# Mutating a nanobody against a bacterial nucleotidyl transferase domain protein

The target was a bacterial polymerase nucleotidyl transferase domain-containing protein.

Target sequence: MVERIKLTELLKEFRTGLETVYGSQLKGLYLFGSYARGEQDEESDVDMLVVVNDFESYYAEIHRTGQLMSDLSLKYSVTLCEVFIKEADWRHGDTPFLMNVRSEAIAA

Starting nanobody, numbered sequentially rather than by an antibody scheme: QLQLVESGGGLVQAGGSMRLSCAASRNDLIRSMGWHRQAPGKQRELVAKIVGGRTKYADSVKGRFTISRDNTKNTVYLQMNSLKVEDTAVYYCAAKDIFSSDDYWGQGTQVTVSS

A model of the two together, with the target as the first chain:
Amino acid sequence: MVERIKLTELLKEFRTGLETVYGSQLKGLYLFGSYARGEQDEESDVDMLVVVNDFESYYAEIHRTGQLMSDLSLKYSVTLCEVFIKEADWRHGDTPFLMNVRSEAIAA
Amino acid sequence: QLQLVESGGGLVQAGGSMRLSCAASRNDLIRSMGWHRQAPGKQRELVAKIVGGRTKYADSVKGRFTISRDNTKNTVYLQMNSLKVEDTAVYYCAAKDIFSSDDYWGQGTQVTVSS
């Protein structure tokens, strides 16, 4: 579990790290899930939606960002649980998951 | 929807080893998988999880248990060594796919460690 002030610091470092990896291809970063709702407990993940312009392989994005995720998870003693999504899918998708995330997401 | 099937539980002597397996349905991208346990009269607690190749362990199992994942099979394993009586619990597999904020849960498998 991470306090509100440390969560803000984590999100700031996360955005900075992602901007280094993706540059202009980074299109958004959103907190969702229990931390966004203020319902987190000791076992809660920090659920993050990473909006990227485009990519061909989901697991390649996991690999590309692996060191960043590992460093931040260790530094803040949390589990980051990232989801990558293409900008077009984020803007135009209408699945229940995406509608739910949009309703609770906090821009980072 | 994601289905999780645990296997490998049973009875083991203290100091022994046991390996649990959990297979997920093959149609989903899985962003995290892990194991929780619930001993009688206790709340369910995290044992280990793996997210993006990164692992987290409960302090009580660190150094004794190892989680690993075969991404090609959406299967997660828990190798449990140096088992103690206090490890006795029902062990549940949990997973999140990339389109869900909620965990999916298996039915659980009993692990009993006798002295």

Every structure and binding outcome described here was computed, not measured.

## Design 1: S100→R

In the starting nanobody, which served as the baseline, S100 of CDR3 only grazed target F97. With arginine there, predicted affinity stayed about the same, and the mutation was not kept. R100 made the same marginal contact, so its length and charge apparently found no partner.

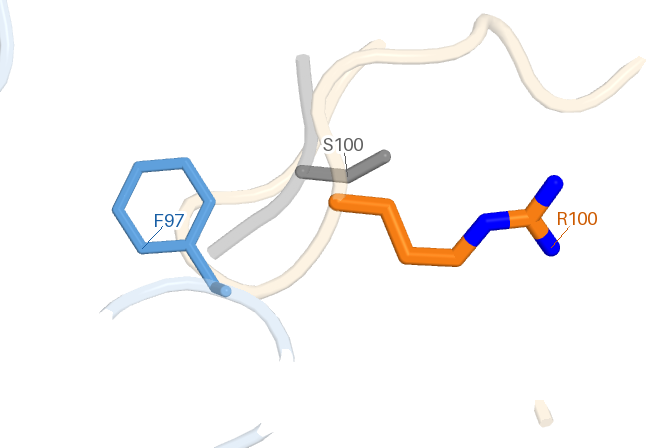
S100→R beside target F97, with the old side chain in gray, the new one in orange and the target in blue. Dashes in these pictures mark polar contacts in a single prediction; the text follows the consensus of the predictions, so the two can differ.

## Design 2: S101→G

Glycine replaced CDR3 residue S101, which rested against target F32. The design ranked far worse and could not be placed reliably on the target. Removing the side chain may have both cost that contact and loosened the loop.

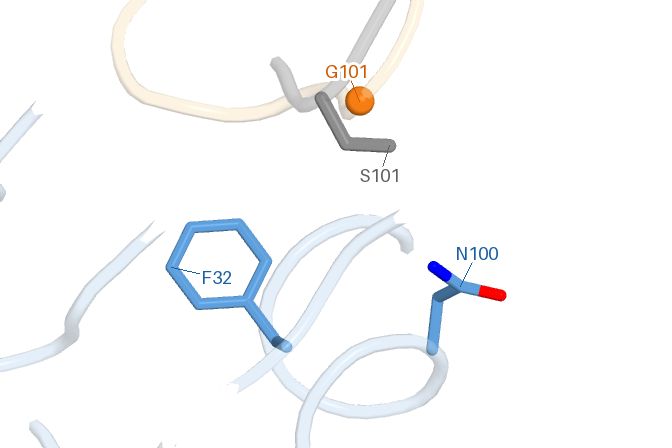
S101→G, overlaid on the baseline pose, with target F32 and N100.

## Design 3: R31→Y + D97→T

R31 in CDR1 formed a salt bridge with target D47, hydrogen-bonded to the backbone of C81, and lay against C81 and V83. The binder's D97, in CDR3, had no steady contact. Together the mutations were predicted to stabilize the complex, and this design became the baseline.

Y31 covered target C81, V83 and F97, while T97 brushed F97. Elsewhere, binder K56 paired with target E43 and binder I98 met F97, although V51 left target T79 and K96 lost its salt bridges to target D45 and D47. Better nonpolar packing plausibly outweighed the lost charge pairs, but neither mutation could be credited alone.

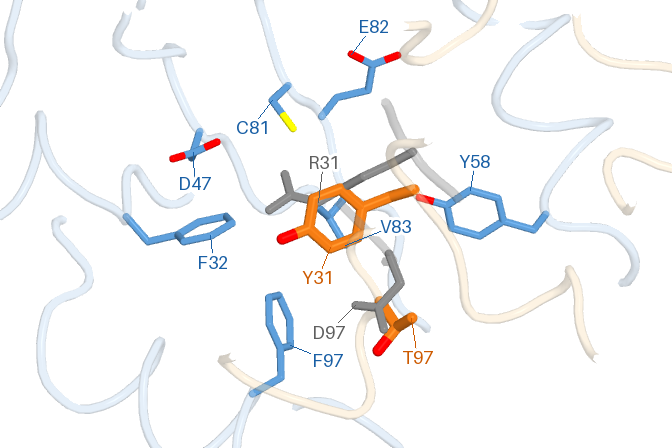
R31→Y + D97→T, with target residues including D47, C81, V83 and F97.

## Design 4: K49→R + V51→R

In CDR2, K49 formed a salt bridge with target D45, and V51 sat against target C81. Predicted affinity fell sharply when both became arginine, and no dependable pose emerged. The bulky, charged side chains may have crowded this part of the interface, though their effects could not be separated.

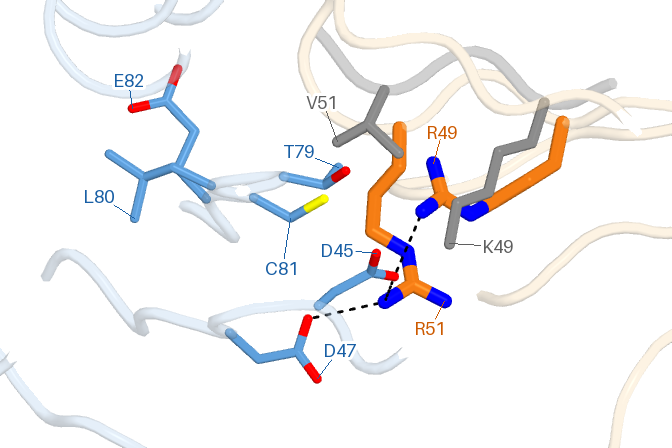
K49→R + V51→R, with target residues including D45, D47, T79 and C81.

## Design 5: S100→I

Binder S100, still only skimming target F97, was changed to isoleucine. This was expected to reduce affinity greatly, and the binding geometry became uncertain. A side chain branched close to the backbone may have distorted CDR3. The tolerated arginine lacked such a branch, although it was tested on a different baseline.

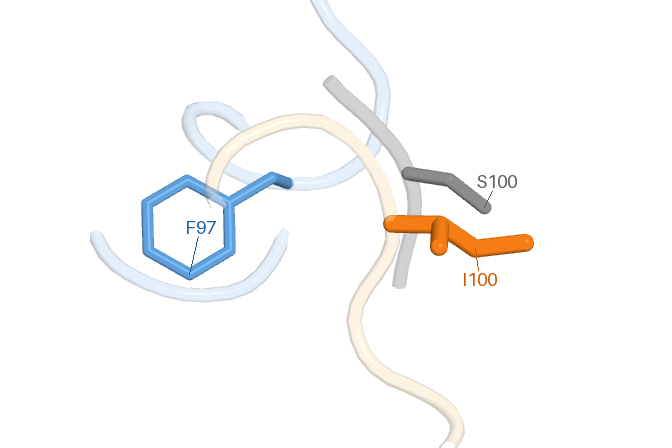
S100→I beside target F97.

## Design 6: K49→N

Asparagine replaced binder K49, the salt-bridge partner of target D45. The design was predicted to bind far worse and yielded no trustworthy pose. Short and neutral, asparagine could not reproduce the charge pair. Design 4 had kept the charge, so fit probably mattered too, although V51 had also changed there.

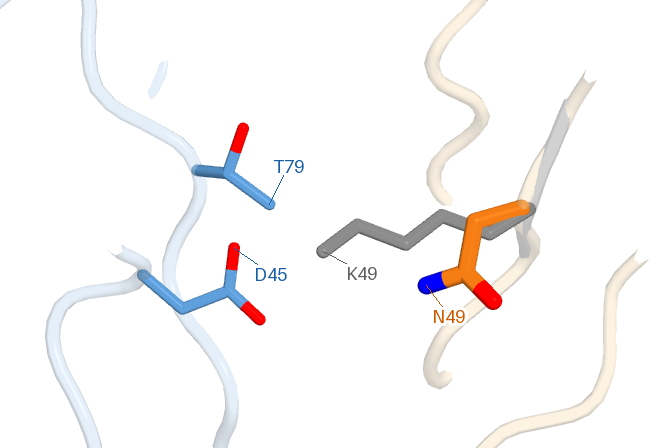
K49→N, overlaid on the baseline pose, with target D45 and T79.

## Design 7: T97→E

Binder T97 lay at the edge of target F97. Glutamate in its place was predicted to destabilize the complex severely, leaving no clear binding mode. So slight a contact did not explain the loss. Negative charge may have been unfavorable here, which would also fit the gain seen when aspartate was removed in design 3.

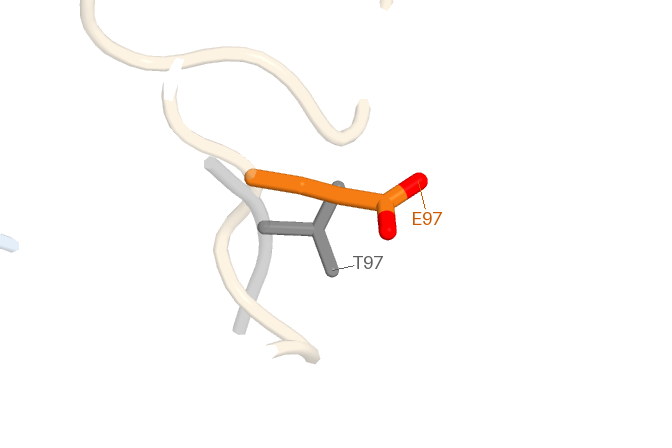
T97→E, with no target residue close enough to be drawn.

## Design 8: I98→F

I98 in CDR3 leaned on target F97, and its backbone hydrogen-bonded to target T95. With phenylalanine, the design ranked far worse. Its contacts could not be assigned with confidence, but a broad, rigid ring may have been too bulky for the space.

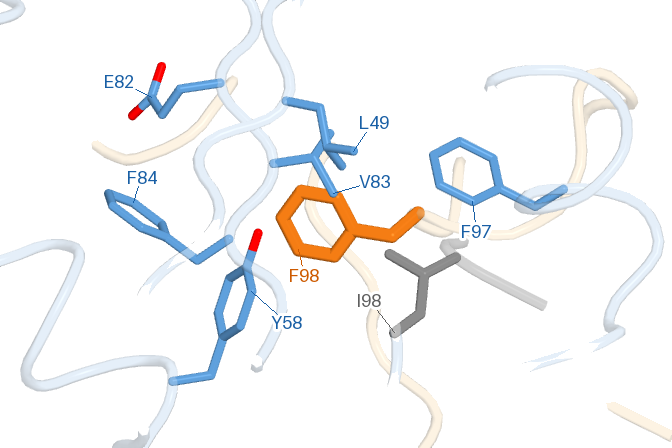
I98→F, overlaid on the baseline pose, with target residues including Y58, V83, F84 and F97.

## Design 9: R54→K

R54 in CDR2 lay along target M69 and S70, hydrogen-bonded to the backbone of L80, and formed a salt bridge with E82. On its replacement by lysine, predicted affinity fell steeply, and no reliable pose remained. Lysine preserved the charge but probably could not engage E82 and the backbone at once, as arginine's flat guanidinium group did.

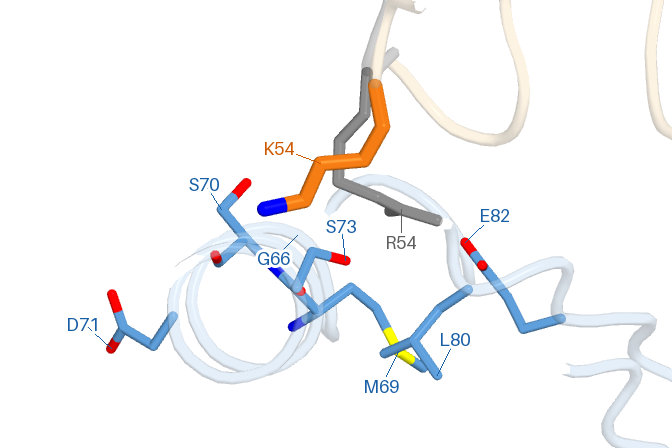
R54→K, overlaid on the baseline pose, with target residues including M69, S70, L80 and E82.

## Design 10: S100→D

Aspartate was substituted for binder S100, which lightly touched target F97. The mutation was predicted to destabilize the complex strongly, and the pose was unresolved. The contacts offered no explanation, though a charge held close to the backbone, unlike arginine's distant one, might have disturbed the loop.

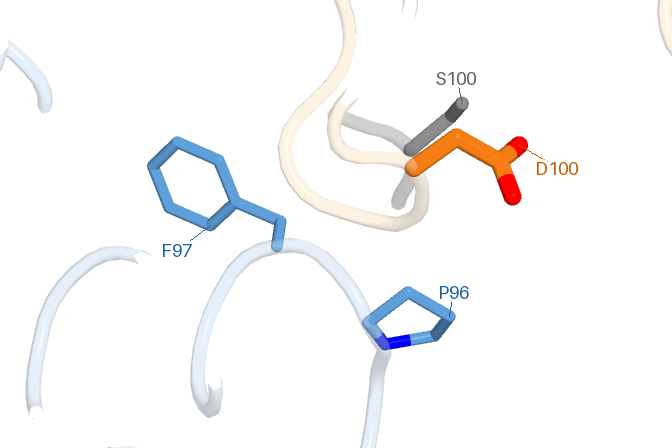
S100→D near target P96 and F97.

## Design 11: I30→L + Y31→F

In CDR1, I30 had no steady contact, whereas Y31 covered target C81, V83 and F97. The double mutant was predicted to bind far worse. Yet F31 retained the same partners and L30 grazed target Y59, so the contacts did not account for the result. Either the missing hydroxyl or a change in loop shape could have been responsible.

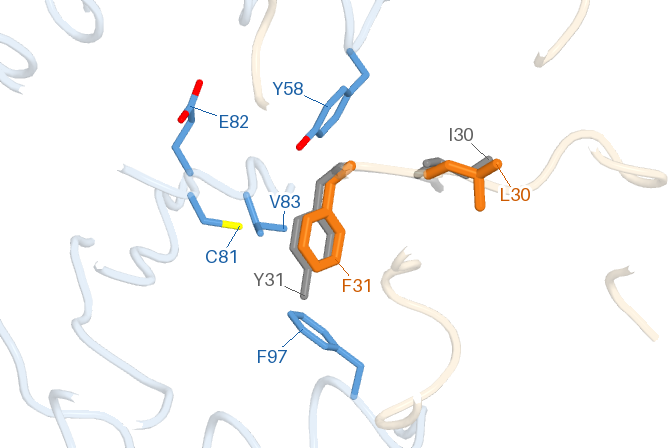
I30→L + Y31→F, with target residues including Y58, C81, V83 and F97.

## Design 12: I30→Y

Binder I30, which lacked a steady target partner, was changed on its own to tyrosine. The ranking was essentially unchanged, and the baseline was retained. Y30 merely brushed target Y59. Tolerance of so large a residue cast suspicion on Y31→F in design 11, without clearing leucine.

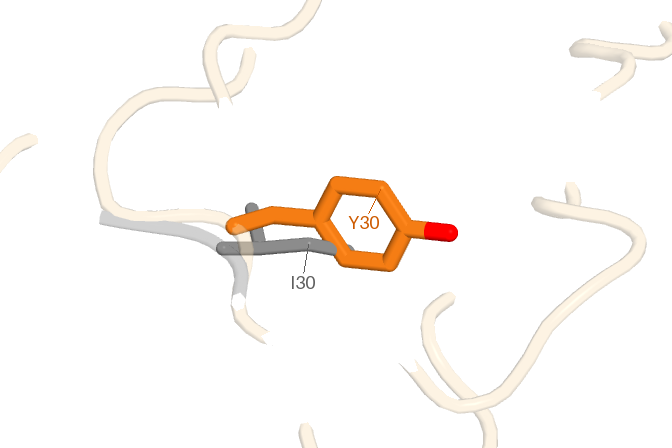
I30→Y, with no target residue near enough to be shown.

## Design 13: I98→M

Methionine replaced binder I98, which contacted target F97 and made a backbone hydrogen bond to target T95. Predicted affinity rose, and M98 joined the baseline. It kept those interactions and also reached target Y58 and V83. A flexible, unbranched chain probably followed this hydrophobic surface better than branched isoleucine or rigid phenylalanine could.

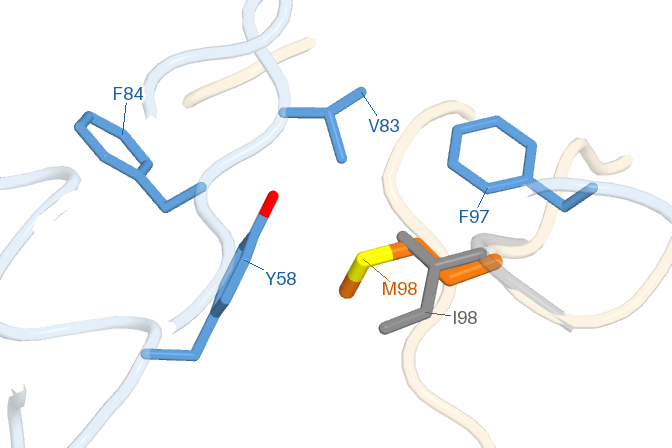
I98→M among target Y58, V83, F84 and F97.

## Design 14: G52→E + S100→N

G52 in CDR2 lay just within reach of target I62 and E82, while binder S100 skimmed target P96 and F97. The pair of mutations was expected to reduce affinity substantially, and no credible pose was found. Glutamate may have been repelled by target E82, but binder position 100 had also been sensitive, so the cause remained open.

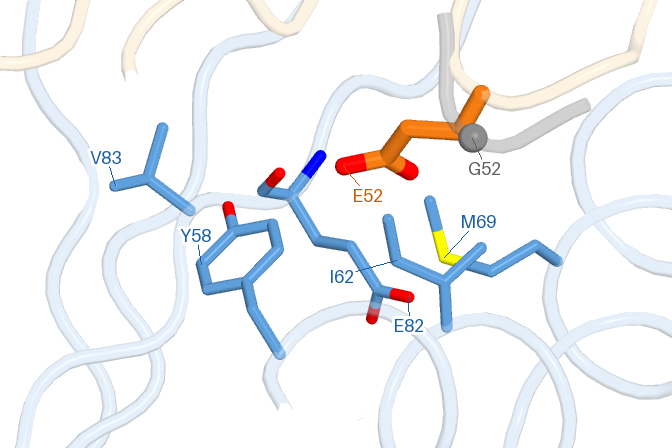
G52→E, with target residues including Y58, I62 and E82.

## Design 15: R54→K

This mutation was repeated on the baseline carrying M98, where binder R54 still engaged target M69, S70, E82 and the L80 backbone. Again the design ranked far worse, with no well-defined pose. The repeat strengthened the inference that this site required arginine's shape and hydrogen bonding as well as its charge.

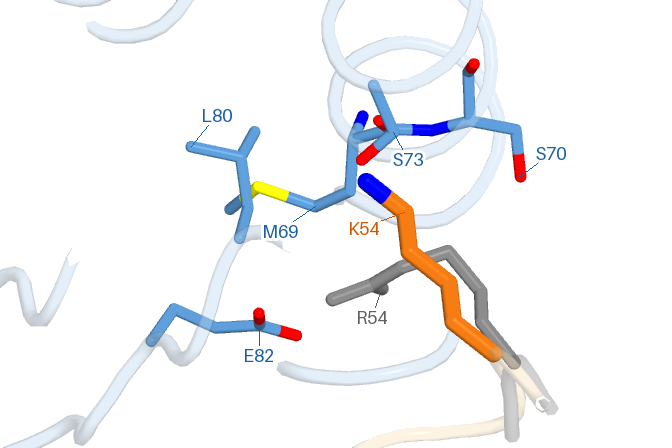
R54→K, overlaid on the baseline pose, with target M69, S70, S73, L80 and E82.

## Design 16: G53→L

G53 in CDR2 made only glancing contact with target I62. Leucine there was expected to enhance affinity and was carried forward. L53 settled against I62 and H63 on a target helix, although binder M98 lost contact with target Y58. The new side chain likely buried surface that glycine had left exposed.

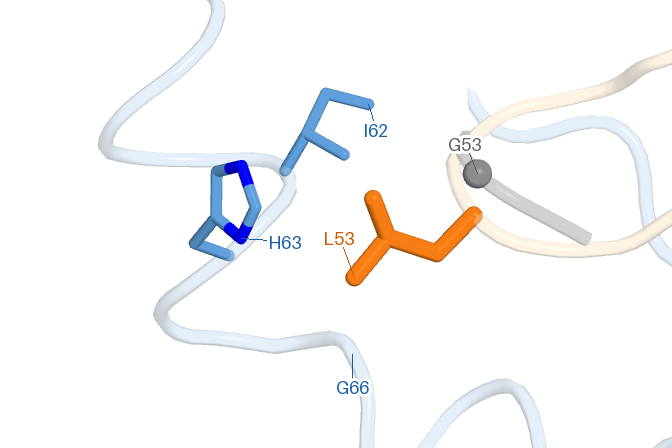
G53→L beside target I62, H63 and G66.

## Design 17: G52→Y

Tyrosine replaced binder G52, which scarcely reached target I62 and E82. The design was predicted to bind worse, and glycine was retained.

Y52 nevertheless contacted target Y58, Y59, I62 and E82, hydrogen-bonding to Y58 and the E82 backbone. Binder L46, K49 and K96 also gained interactions with target E43, T79 and D45, respectively. However, L29 lost target Y58, Y31 lost target F97, and L53 lost target I62. The ring apparently shifted the nanobody at the expense of more valuable hydrophobic packing.

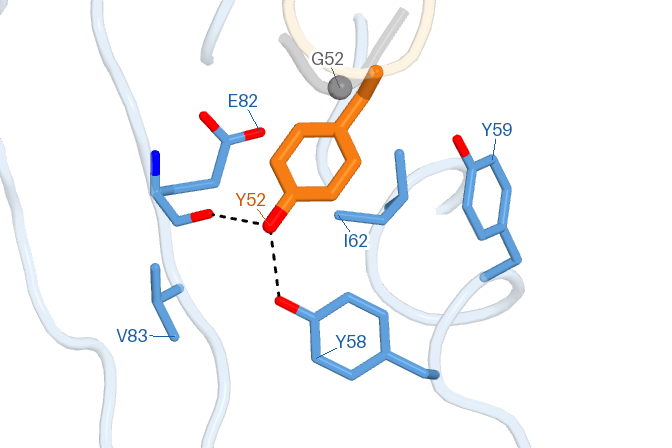
G52→Y among target Y58, Y59, I62, E82 and V83.

## Design 18: Y31→R + M98→I

These mutations restored starting residues. Binder Y31 covered target C81, V83 and F97, while M98 now lay against target V83, I85 and F97 and kept its backbone bond to T95. Predicted affinity fell, and the baseline stood.

R31 regained its original contacts, including the salt bridge to target D47, and I98 touched target Y58, but neither held F97. Binder K49, V51 and K56 gained contacts with target T79, while K56, N71 and S101 lost target E43, Y59 and N100, respectively. The result suggested that packing around F97 was worth more than the recovered polar bonds, without isolating either mutation.

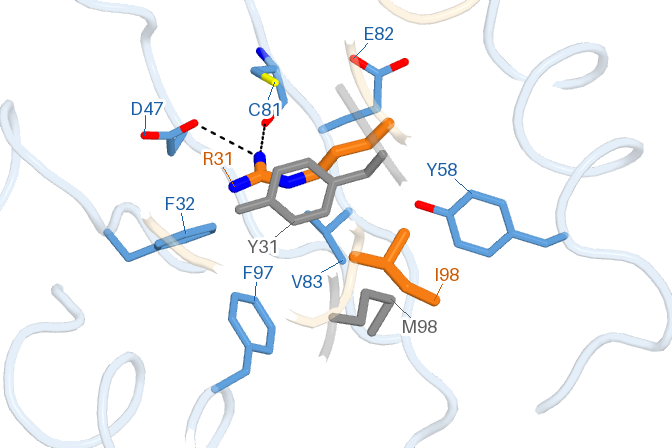
Y31→R + M98→I, with target residues including D47, Y58, C81, V83 and F97.

## The final design: R31→Y + G53→L + D97→T + I98→M

Design 16 was the best overall. It ranked far better than the starting nanobody, and its interface was predicted with confidence.

Final sequence: QLQLVESGGGLVQAGGSMRLSCAASRNDLIYSMGWHRQAPGKQRELVAKIVGLRTKYADSVKGRFTISRDNTKNTVYLQMNSLKVEDTAVYYCAAKTMFSSDDYWGQGTQVTVSS

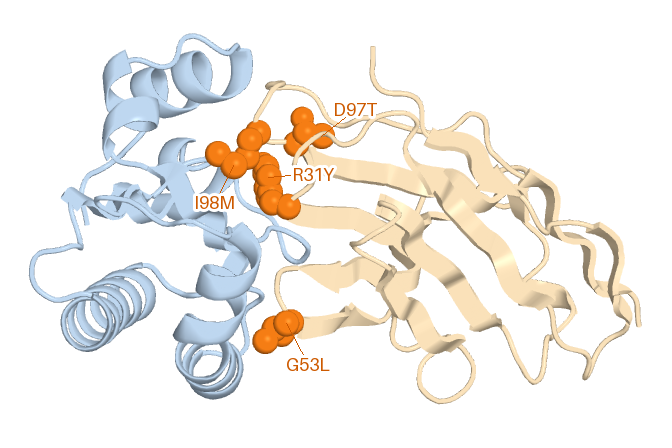
The final complex, with the target in pale blue, the binder in pale orange and the mutated side chains as orange spheres.

## What this target wants from a binder

The predictions favored hydrophobic coverage of target C81, V83, I85 and F97, supplied by tyrosine at binder position 31, flexible methionine at 98 and compact valine at 51. They also favored leucine at 53 against target I62 and H63. Positive side chains complemented this packing: arginine at 54 for target E82 and the L80 backbone, lysine at 49 for target D45 and, though never varied, lysine at 56 for target E43.

The predictions disfavored lysine at binder position 54, asparagine at 49, phenylalanine at 98 and large residues in place of G52. In CDR3 they supported keeping the small, polar T97, S100 and S101, and avoiding acidic residues at 97 or 100, isoleucine at 100 and glycine at 101. Overall, they favored side chains that extended the hydrophobic packing while leaving most of it in place.